# Design review: an antibody Fv against the regulatory protein ArsR

The site on ArsR, a regulatory protein from the Terrabacteria group, posed a problem of mixed chemistry. Acidic, basic and nonpolar side chains lay close together across helices, strands and loops, so a binder had to cover nonpolar surface without stranding the charges beside it. The structures and binding effects described here may be plausible, but all were computed and none measured.

Target sequence: MQLTLSTISEPNRFNIIELLKQGPRSVSDLVELLNIGQPQVSRHLRILNEAGLVKVRKNAQQRIYSLEARPFQELDEWLDSFSRLWEERLDNFEDYMSDLNGKES

Starting Fv: VH: EVQLVQSGAEVKKPGSSVKVSCKASGYTFNSYSISWVRQAPGQGLEWMGVIIPPDGYENYAQKFQGRVTITADESTSTAYMELSSLRSEDTAVYYCARGGGLSVYYLGYWGQGTLVTVSS VL: NFMLTQPHSVSESPGKTVTISCTRSSGSIGHHNVQWYQQRPGSAPTTVIYENNKRPSGVPDRFSGSIDSSSNSASLTISGLKTEDEADYYCQSNDFFIVLIVFGGGTKLTVL

Co-folded model of the target and the binder:
């Protein structure tokens, strides 16, 4: 999870992830969409792949990149832990409001 | 103007195969996905699968895995869907749909539909 | 995989507002995208909402989409209801990790 956050914090790698959320893409698609050179795109894809964030399938003479699910599922679960914490605070607030209403009666 | 024009209606016997075509125009064929969606009479929409040319990435709904093949021919700007081992419950209107903008998940443009009737 | 549940039918009078719900069975609806399609009899579907709350060009602003994370649902709201809005409406969502598209069962909107 920490490797995921540090890896996607770089602006080009963040944008690659956002584009891959739209569907699988080739290196040439990413070069065109990101408007940066192919060596830079290939380097970022290698870093993302080594971090386990993307997978590659060779199709003819092209490499097709898509997201790996597990690291993002782990990140999703970590974010859900904050929602559970917030839900607990809301439940305590509702209990507090119920206690206030009882005292007013 | 984006257009998706599908092949005409077909009547098929159980156990046979059908191949529906979807000819695209008005855009760069290789830059967008094509999904196939079917609708049985009086029923809802059911996604079958997608192809992303020129990369040749394809994926299918689990229900159709092993029976459906989606292909694309760049030289004619045409996508194809072939469904094998046809059964009567495969009677439906089959649509092709192009991804909207950059997304394969938003089906922005639709063909007119192709009725496939499977009867003995 | 997941399912999207819609009411089978809704009805409302012209000029009023109708809301069509779409509840996702698993996974957070807010972590993926929701589209809404309109289909008239004998016609292909057309998009009225994409990416949760965006309207394609030509779709009037009386069509709106929203997400409610607490109920894990999406809603299509049509205000100022017109007789031409009578159609079937489908929600659709995805899972971008496995390249999956799922439609709801559809809702018949009747304008009385």
């Amino acid at each position: 999870m920490q490797l995921t956050l540090s890896t996607i914090s770089e602006p080009n790698r963040f944008n690659i992830i956002e584009l891959l959320k739209q569907g699988p893409r080739s290196v040439s698609d990413l070069v065109e969409l990101l408007n940066i050179g192919q060596p830079q795109v290939s380097r970022h894809l290698r870093i993302l792949n080594e971090a386990g964030l993307v997978k590659v399938r060779k199709n003819a003479q092209q490499r097709i990149y898509s997201l790996e699910a597990r690291p993002f599922q782990e990140l999703d679960e970590w974010l859900d832990s904050f929602s559970r914490l917030w839900e607990e605070r809301l439940d305590n607030f509702e209990d507090y409001m119920s206690d206030l209403n009882g005292k007013e009666s | 103007e984006v257009q998706l024009v599908q092949s005409g209606a077909e009547v098929k016997k159980p156990g046979s195969s059908v191949k529906v075509s979807c000819k695209a125009s008005g855009y760069t064929f290789n830059s967008y996905s094509i999904s196939w969606v079917r609708q049985a009479p009086g029923q809802g929409l059911e996604w079958m699968g997608v192809i992303i040319p020129p990369d040749g990435y394809e994926n299918y709904a689990q229900k159709f895995q092993g029976r459906v093949t989606i292909t694309a021919d760049e030289s004619t700007s045409t996508a194809y869907m072939e469904l094998s081992s046809l059964r009567s419950e495969d009677t439906a209107v089959y649509y092709c749909a192009r991804g909207g903008g950059l997304s394969v998940y938003y089906l922005g443009y639709w063909g007119q539909g192709t009725l496939v009737t499977v009867s003995s | 995989n997941f399912m999207l549940t819609q009411p089978h039918s809704v009805s409302e009078s012209p000029g009023k507002t109708v809301t069509i719900s779409c509840t996702r069975s698993s996974g957070s609806i807010g972590h993926h995208n929701v589209q809404w399609y309109q289909q008239r009899p004998g016609s292909a579907p057309t998009t009225v909402i994409y990416e949760n709350n965006k309207r394609p060009s030509g779709v009037p602003d009386r069509f709106s989409g929203s997400i409610d994370s607490s109920s894990n649902s999406a809603s299509l709201t049509i205000s100022g209801l017109k007789t031409e809005d009578e159609a079937d409406y489908y929600c659709q969502s995805n899972d971008f990790f496995i390249v999956l598209i799922v439609f709801g069962g559809g809702t018949k909107l009747t304008v009385l």

HC and LC denote the binder's heavy and light chains, and numbering runs sequentially along each chain. Each mutant was made from, and compared with, the best design so far, called the incumbent.

## 1. HC S103Y

HC S103Y, in CDR-H3, was predicted to be damaging. Neither the starting Fv nor the mutant could be placed reliably on the target, so no contacts explained the cost of the larger side chain. The starting Fv remained the incumbent.

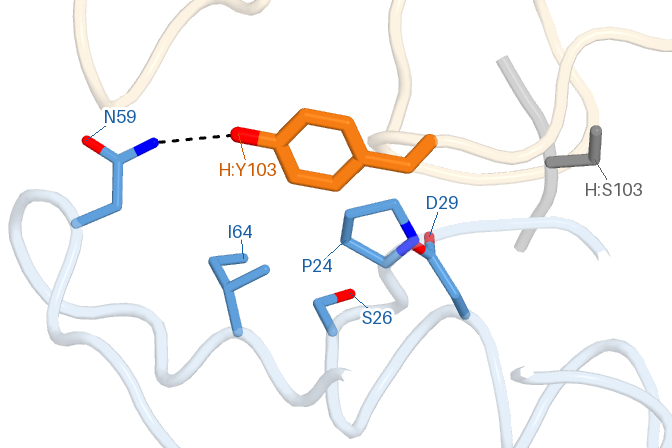
HC S103Y near target P24, S26, D29, N59 and I64, with the old binder laid onto the new pose, the old side chain gray, the new one orange and target residues blue. Only one of the repeated predictions is pictured each time, with dashes for its possible hydrogen bonds; a bond that most other predictions lack is treated as absent in the text.

## 2. HC Y57T

With HC Y57T, in CDR-H2, computed binding went down. A small, branched alcohol replaced an aromatic ring, but the binding mode stayed too uncertain to show what had been lost. Tyrosine was retained.

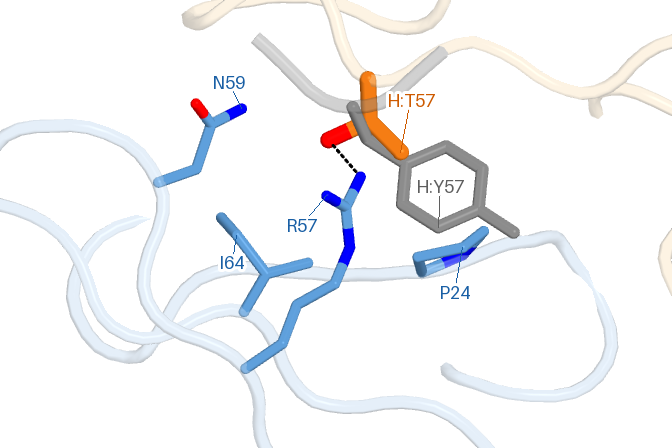
HC Y57T with target P24, R57, N59 and I64.

## 3. HC L102F and LC F97R

Pairing HC L102F in CDR-H3 with LC F97R in CDR-L3 lowered computed binding. One loop gained a ring while the other exchanged a ring for a positive charge. Their effects could not be separated, the geometry was unreliable, and neither mutation was kept.

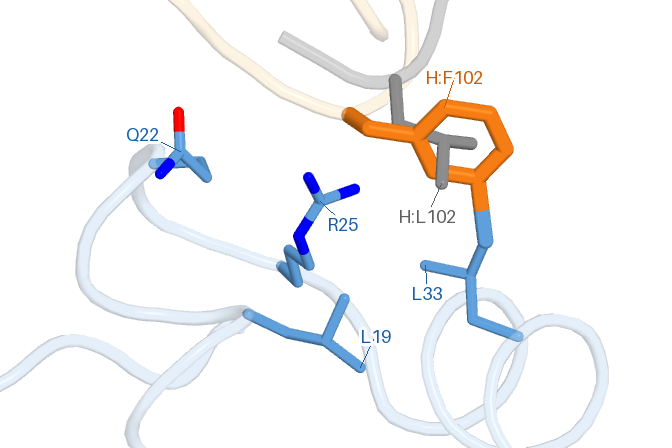
HC L102F with target L19, Q22, R25 and L33.

## 4. LC V99W

LC V99W, in CDR-L3, was predicted to be damaging and was dropped. Tryptophan may have been too bulky for this position, though there was no dependable model of the complex to check that against.

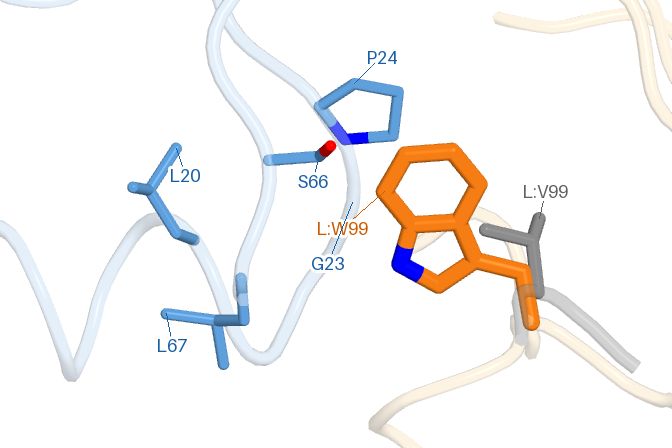
LC V99W with target L20, G23, P24, S66 and L67.

## 5. HC P54K

With HC P54K, in CDR-H2, computed binding went up sharply. The Fv now took a well-defined position, in which the lysine formed salt bridges with target D29 and E32. These acids sat about a helical turn apart, within reach of one flexible, positive side chain. Charge pairing probably drove the gain, although removing proline may also have freed the loop. This mutant became the incumbent.

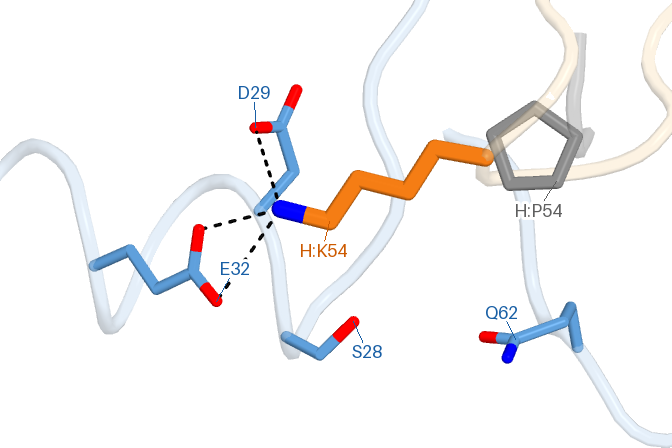
HC P54K with target S28, D29, E32 and Q62.

## 6. LC H31M

LC H31M, in CDR-L1, was predicted to be strongly advantageous and was carried forward. Histidine had lain against target D76 and hydrogen-bonded to it, whereas methionine kept only the packing. The contacts alone did not explain so large a gain. Possibly a flexible, nonpolar side chain fitted this helix better and cost less to remove from water.

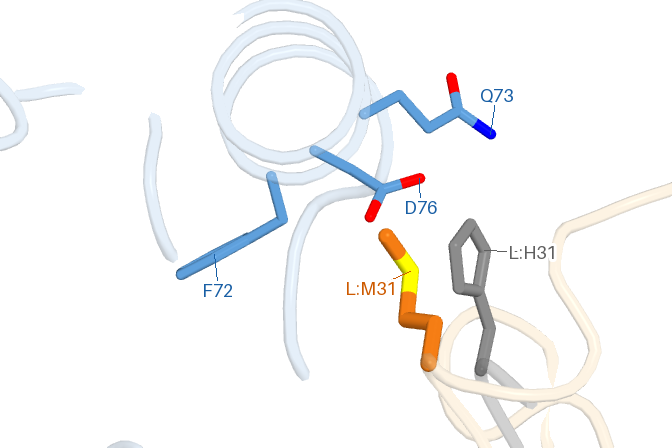
LC H31M with target F72, Q73 and D76.

## 7. HC S103R

HC S103R sent computed binding steeply down. Serine had only grazed target Q22, yet with arginine the Fv no longer had a well-defined placement. Together with the tyrosine result, this suggested that the CDR-H3 position had little room for a large side chain. The incumbent stood.

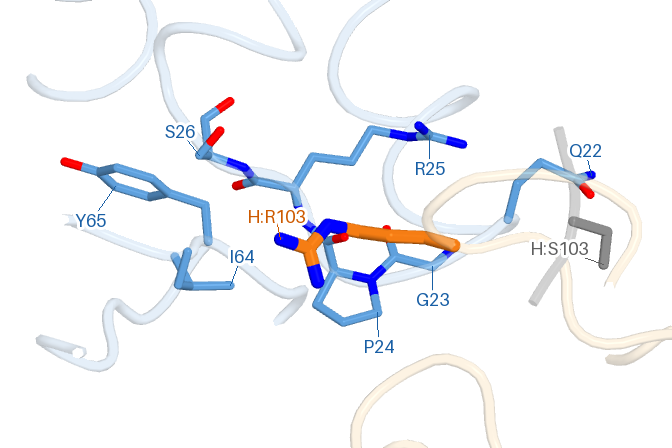
HC S103R, with the mutant laid onto the earlier design's pose, near target Q22 to S26, I64 and Y65.

## 8. HC D55Y

HC D55Y, in CDR-H2, was predicted to be tolerated, with little net change. Aspartate had touched target I64 and sat near the like charge of target D29. Tyrosine removed that charge, hydrogen-bonded to the backbone of target P24 and lay against target R25, S26, Q62 and I64. The backbone hydrogen bond to target N59 persisted, and HC Y57 gained a hydrogen bond to target R57. The added contacts brought no clear predicted benefit, so aspartate stayed.

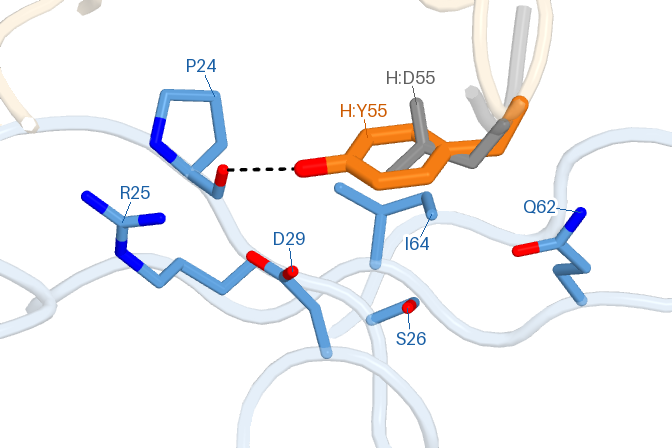
HC D55Y with target P24, R25, S26, D29, Q62 and I64.

## 9. LC F96I and LC I98E

When LC F96I and LC I98E were combined in CDR-L3, computed binding went up. LC I96 kept the phenylalanine's contact with target K21 but gave up target L67. LC I98 had lacked a steady partner, whereas glutamate formed a salt bridge with target K55. LC M31 also gained packing against target F72 and Q73. The new charge pair was a plausible contributor, but neither mutation was tested alone. Both entered the incumbent.

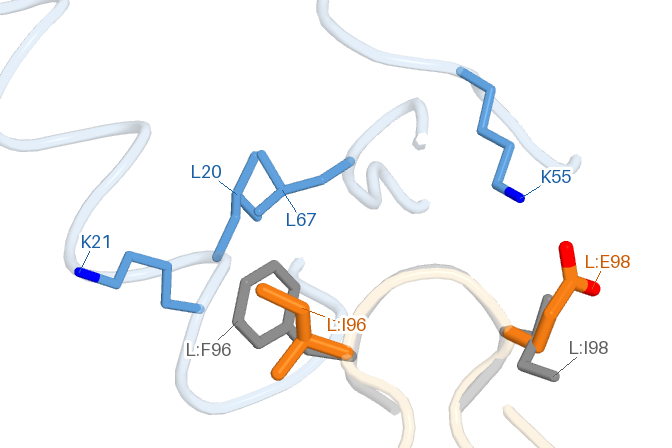
LC F96I and LC I98E with target L20, K21, K55 and L67.

## 10. HC L102I and HC V104I

HC L102I with HC V104I left computed binding about level. HC I102 kept the backbone hydrogen bond to target R25 and, like neighboring HC S103, gained packing against target Q22. HC I104 preserved valine's backbone-to-backbone hydrogen bond with target Q22 and its contact with target G23. CDR-H3 bonded here through its main chain, which may explain why similar aliphatic side chains served equally well. The incumbent was unchanged.

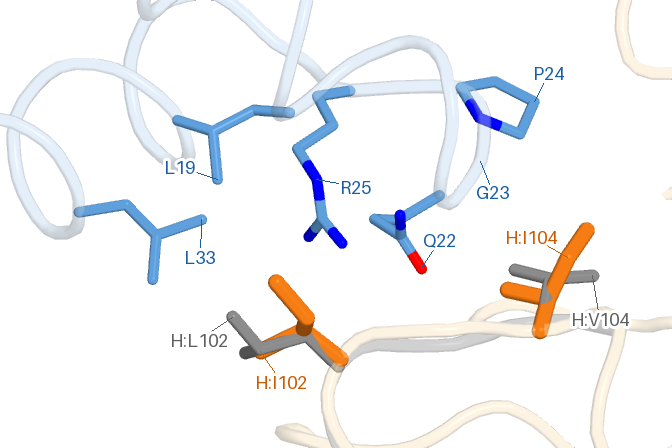
HC L102I and HC V104I with target L19, Q22 to R25 and L33.

## 11. HC V104S

HC V104S was predicted to be damaging. Serine held the backbone hydrogen bond with target Q22 but lost the packing against target G23. Farther away, LC I96 gained contact with target L67, while LC M31 lost target Q73 and LC E98 lost its salt bridge to target K55. Glycine leaves the backbone exposed, and covering it with valine or isoleucine may have steadied the whole Fv. Valine was retained.

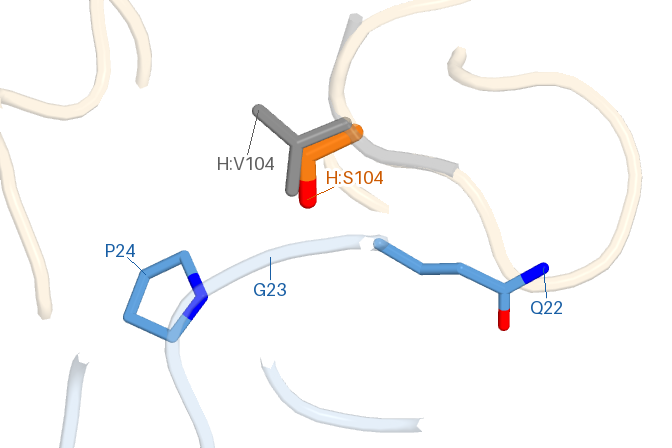
HC V104S with target Q22, G23 and P24.

## 12. HC Y57F

HC Y57F was predicted to be tolerated, with no clear gain or loss. Phenylalanine rested against target P24, R57 and I64 just as tyrosine had, suggesting that the ring mattered and the hydroxyl was dispensable. That reading also fitted the earlier loss with threonine. The incumbent kept tyrosine.

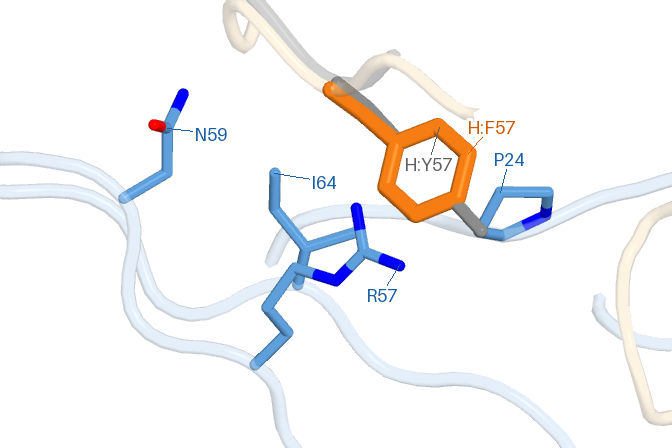
HC Y57F with target P24, R57, N59 and I64.

## 13. HC K54N and HC Y57E

With HC K54N and HC Y57E together, computed binding went far down. Asparagine offered only a hydrogen bond to target D29 in place of lysine's salt bridges to D29 and E32. Glutamate formed a salt bridge with target R57 and a hydrogen bond to target N59, but the ring's packing against target P24, R57 and I64 disappeared. HC E58 also lost its backbone hydrogen bond to target R57. The new polar contacts apparently fell short of what they replaced, though each mutation's share was unknown. Neither was kept.

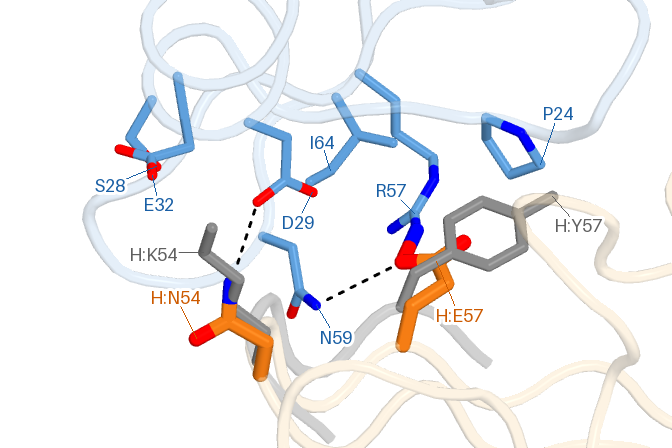
HC K54N and HC Y57E with target P24, S28, D29, E32, R57, N59 and I64.

## 14. HC D55R and LC M31Q

The combination of HC D55R and LC M31Q was predicted to be severely damaging. Arginine formed a salt bridge with target D29 and bonded to the backbone of target P24. However, it approached the positive target R25 and lost aspartate's hydrogen bonds to target S26 and N59. Glutamine bonded to the backbone of target F72 and still touched D76, but lacked methionine's packing against target F72 and Q73.

Elsewhere, HC K54 and HC S103 gained hydrogen bonds to target Q62 and Q22 respectively, while HC Y105 lost contact with target G23. Repulsion, lost packing or both could have caused the drop. The incumbent stood.

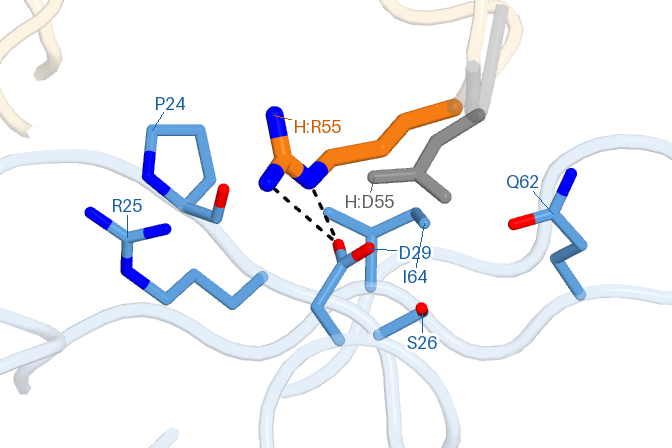
HC D55R with target P24, R25, S26, D29, Q62 and I64.

## 15. LC F97T

With LC F97T, computed binding went down sharply. Phenylalanine had spanned target L67, E68, A69 and F72. Threonine reached only E68 and A69, and its backbone hydrogen bond shifted from target K55 to S66. LC I96 moved from target K21 to A69, LC E98 gained a salt bridge with target R57, and HC I52 lost contact with target P24. The ring probably anchored CDR-L3 on this largely nonpolar patch, consistent with the loss in the double mutant containing LC F97R. Phenylalanine stayed.

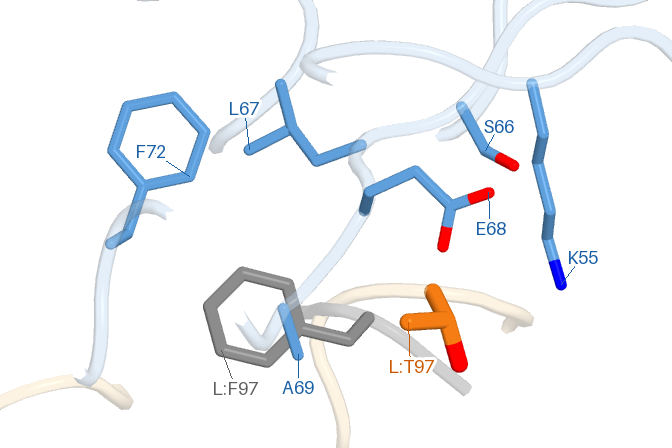
LC F97T with target K55, S66, L67, E68, A69 and F72.

## The resulting design and the target's preferences

The best design was mutant 9, which carried HC P54K, LC H31M, LC F96I and LC I98E. Its predicted binding was far better than that of the starting Fv, and its modelled interface was well defined.

Final Fv: VH: EVQLVQSGAEVKKPGSSVKVSCKASGYTFNSYSISWVRQAPGQGLEWMGVIIPKDGYENYAQKFQGRVTITADESTSTAYMELSSLRSEDTAVYYCARGGGLSVYYLGYWGQGTLVTVSS VL: NFMLTQPHSVSESPGKTVTISCTRSSGSIGMHNVQWYQQRPGSAPTTVIYENNKRPSGVPDRFSGSIDSSSNSASLTISGLKTEDEADYYCQSNDIFEVLIVFGGGTKLTVL

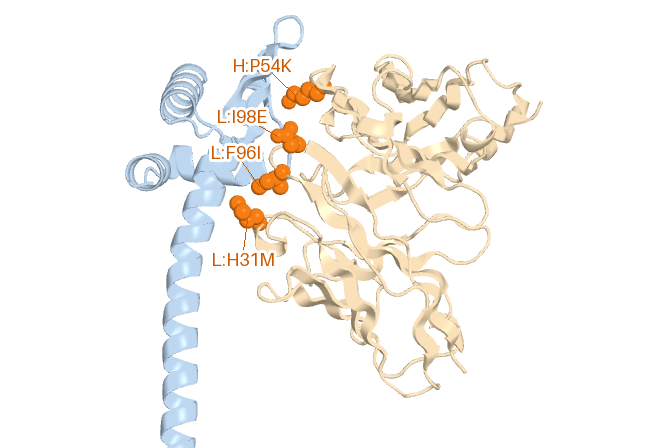
The whole final complex, with the target pale blue, the binder pale orange and side chains that differ from the start as orange spheres.

In the heavy chain, the predictions favored lysine at HC 54 facing target D29 and E32, and an aromatic ring at HC 57 against target P24, R57 and I64. They also favored valine or isoleucine at HC 104 over target G23, with the CDR-H3 backbone bonded to target Q22 and R25. In the light chain, they favored methionine at LC 31 along target F72, Q73 and D76, and phenylalanine at LC 97 across target L67, E68, A69 and F72. Glutamate at LC 98, opposite target K55, was supported only in combination with isoleucine at LC 96.

The predictions disfavored large side chains at HC 103, tryptophan at LC 99, and small polar replacements at HC 57, HC 104 or LC 97. Extra polar contacts were no assurance of better computed binding, and the favored designs paired the target's charges while keeping their aromatic and aliphatic packing.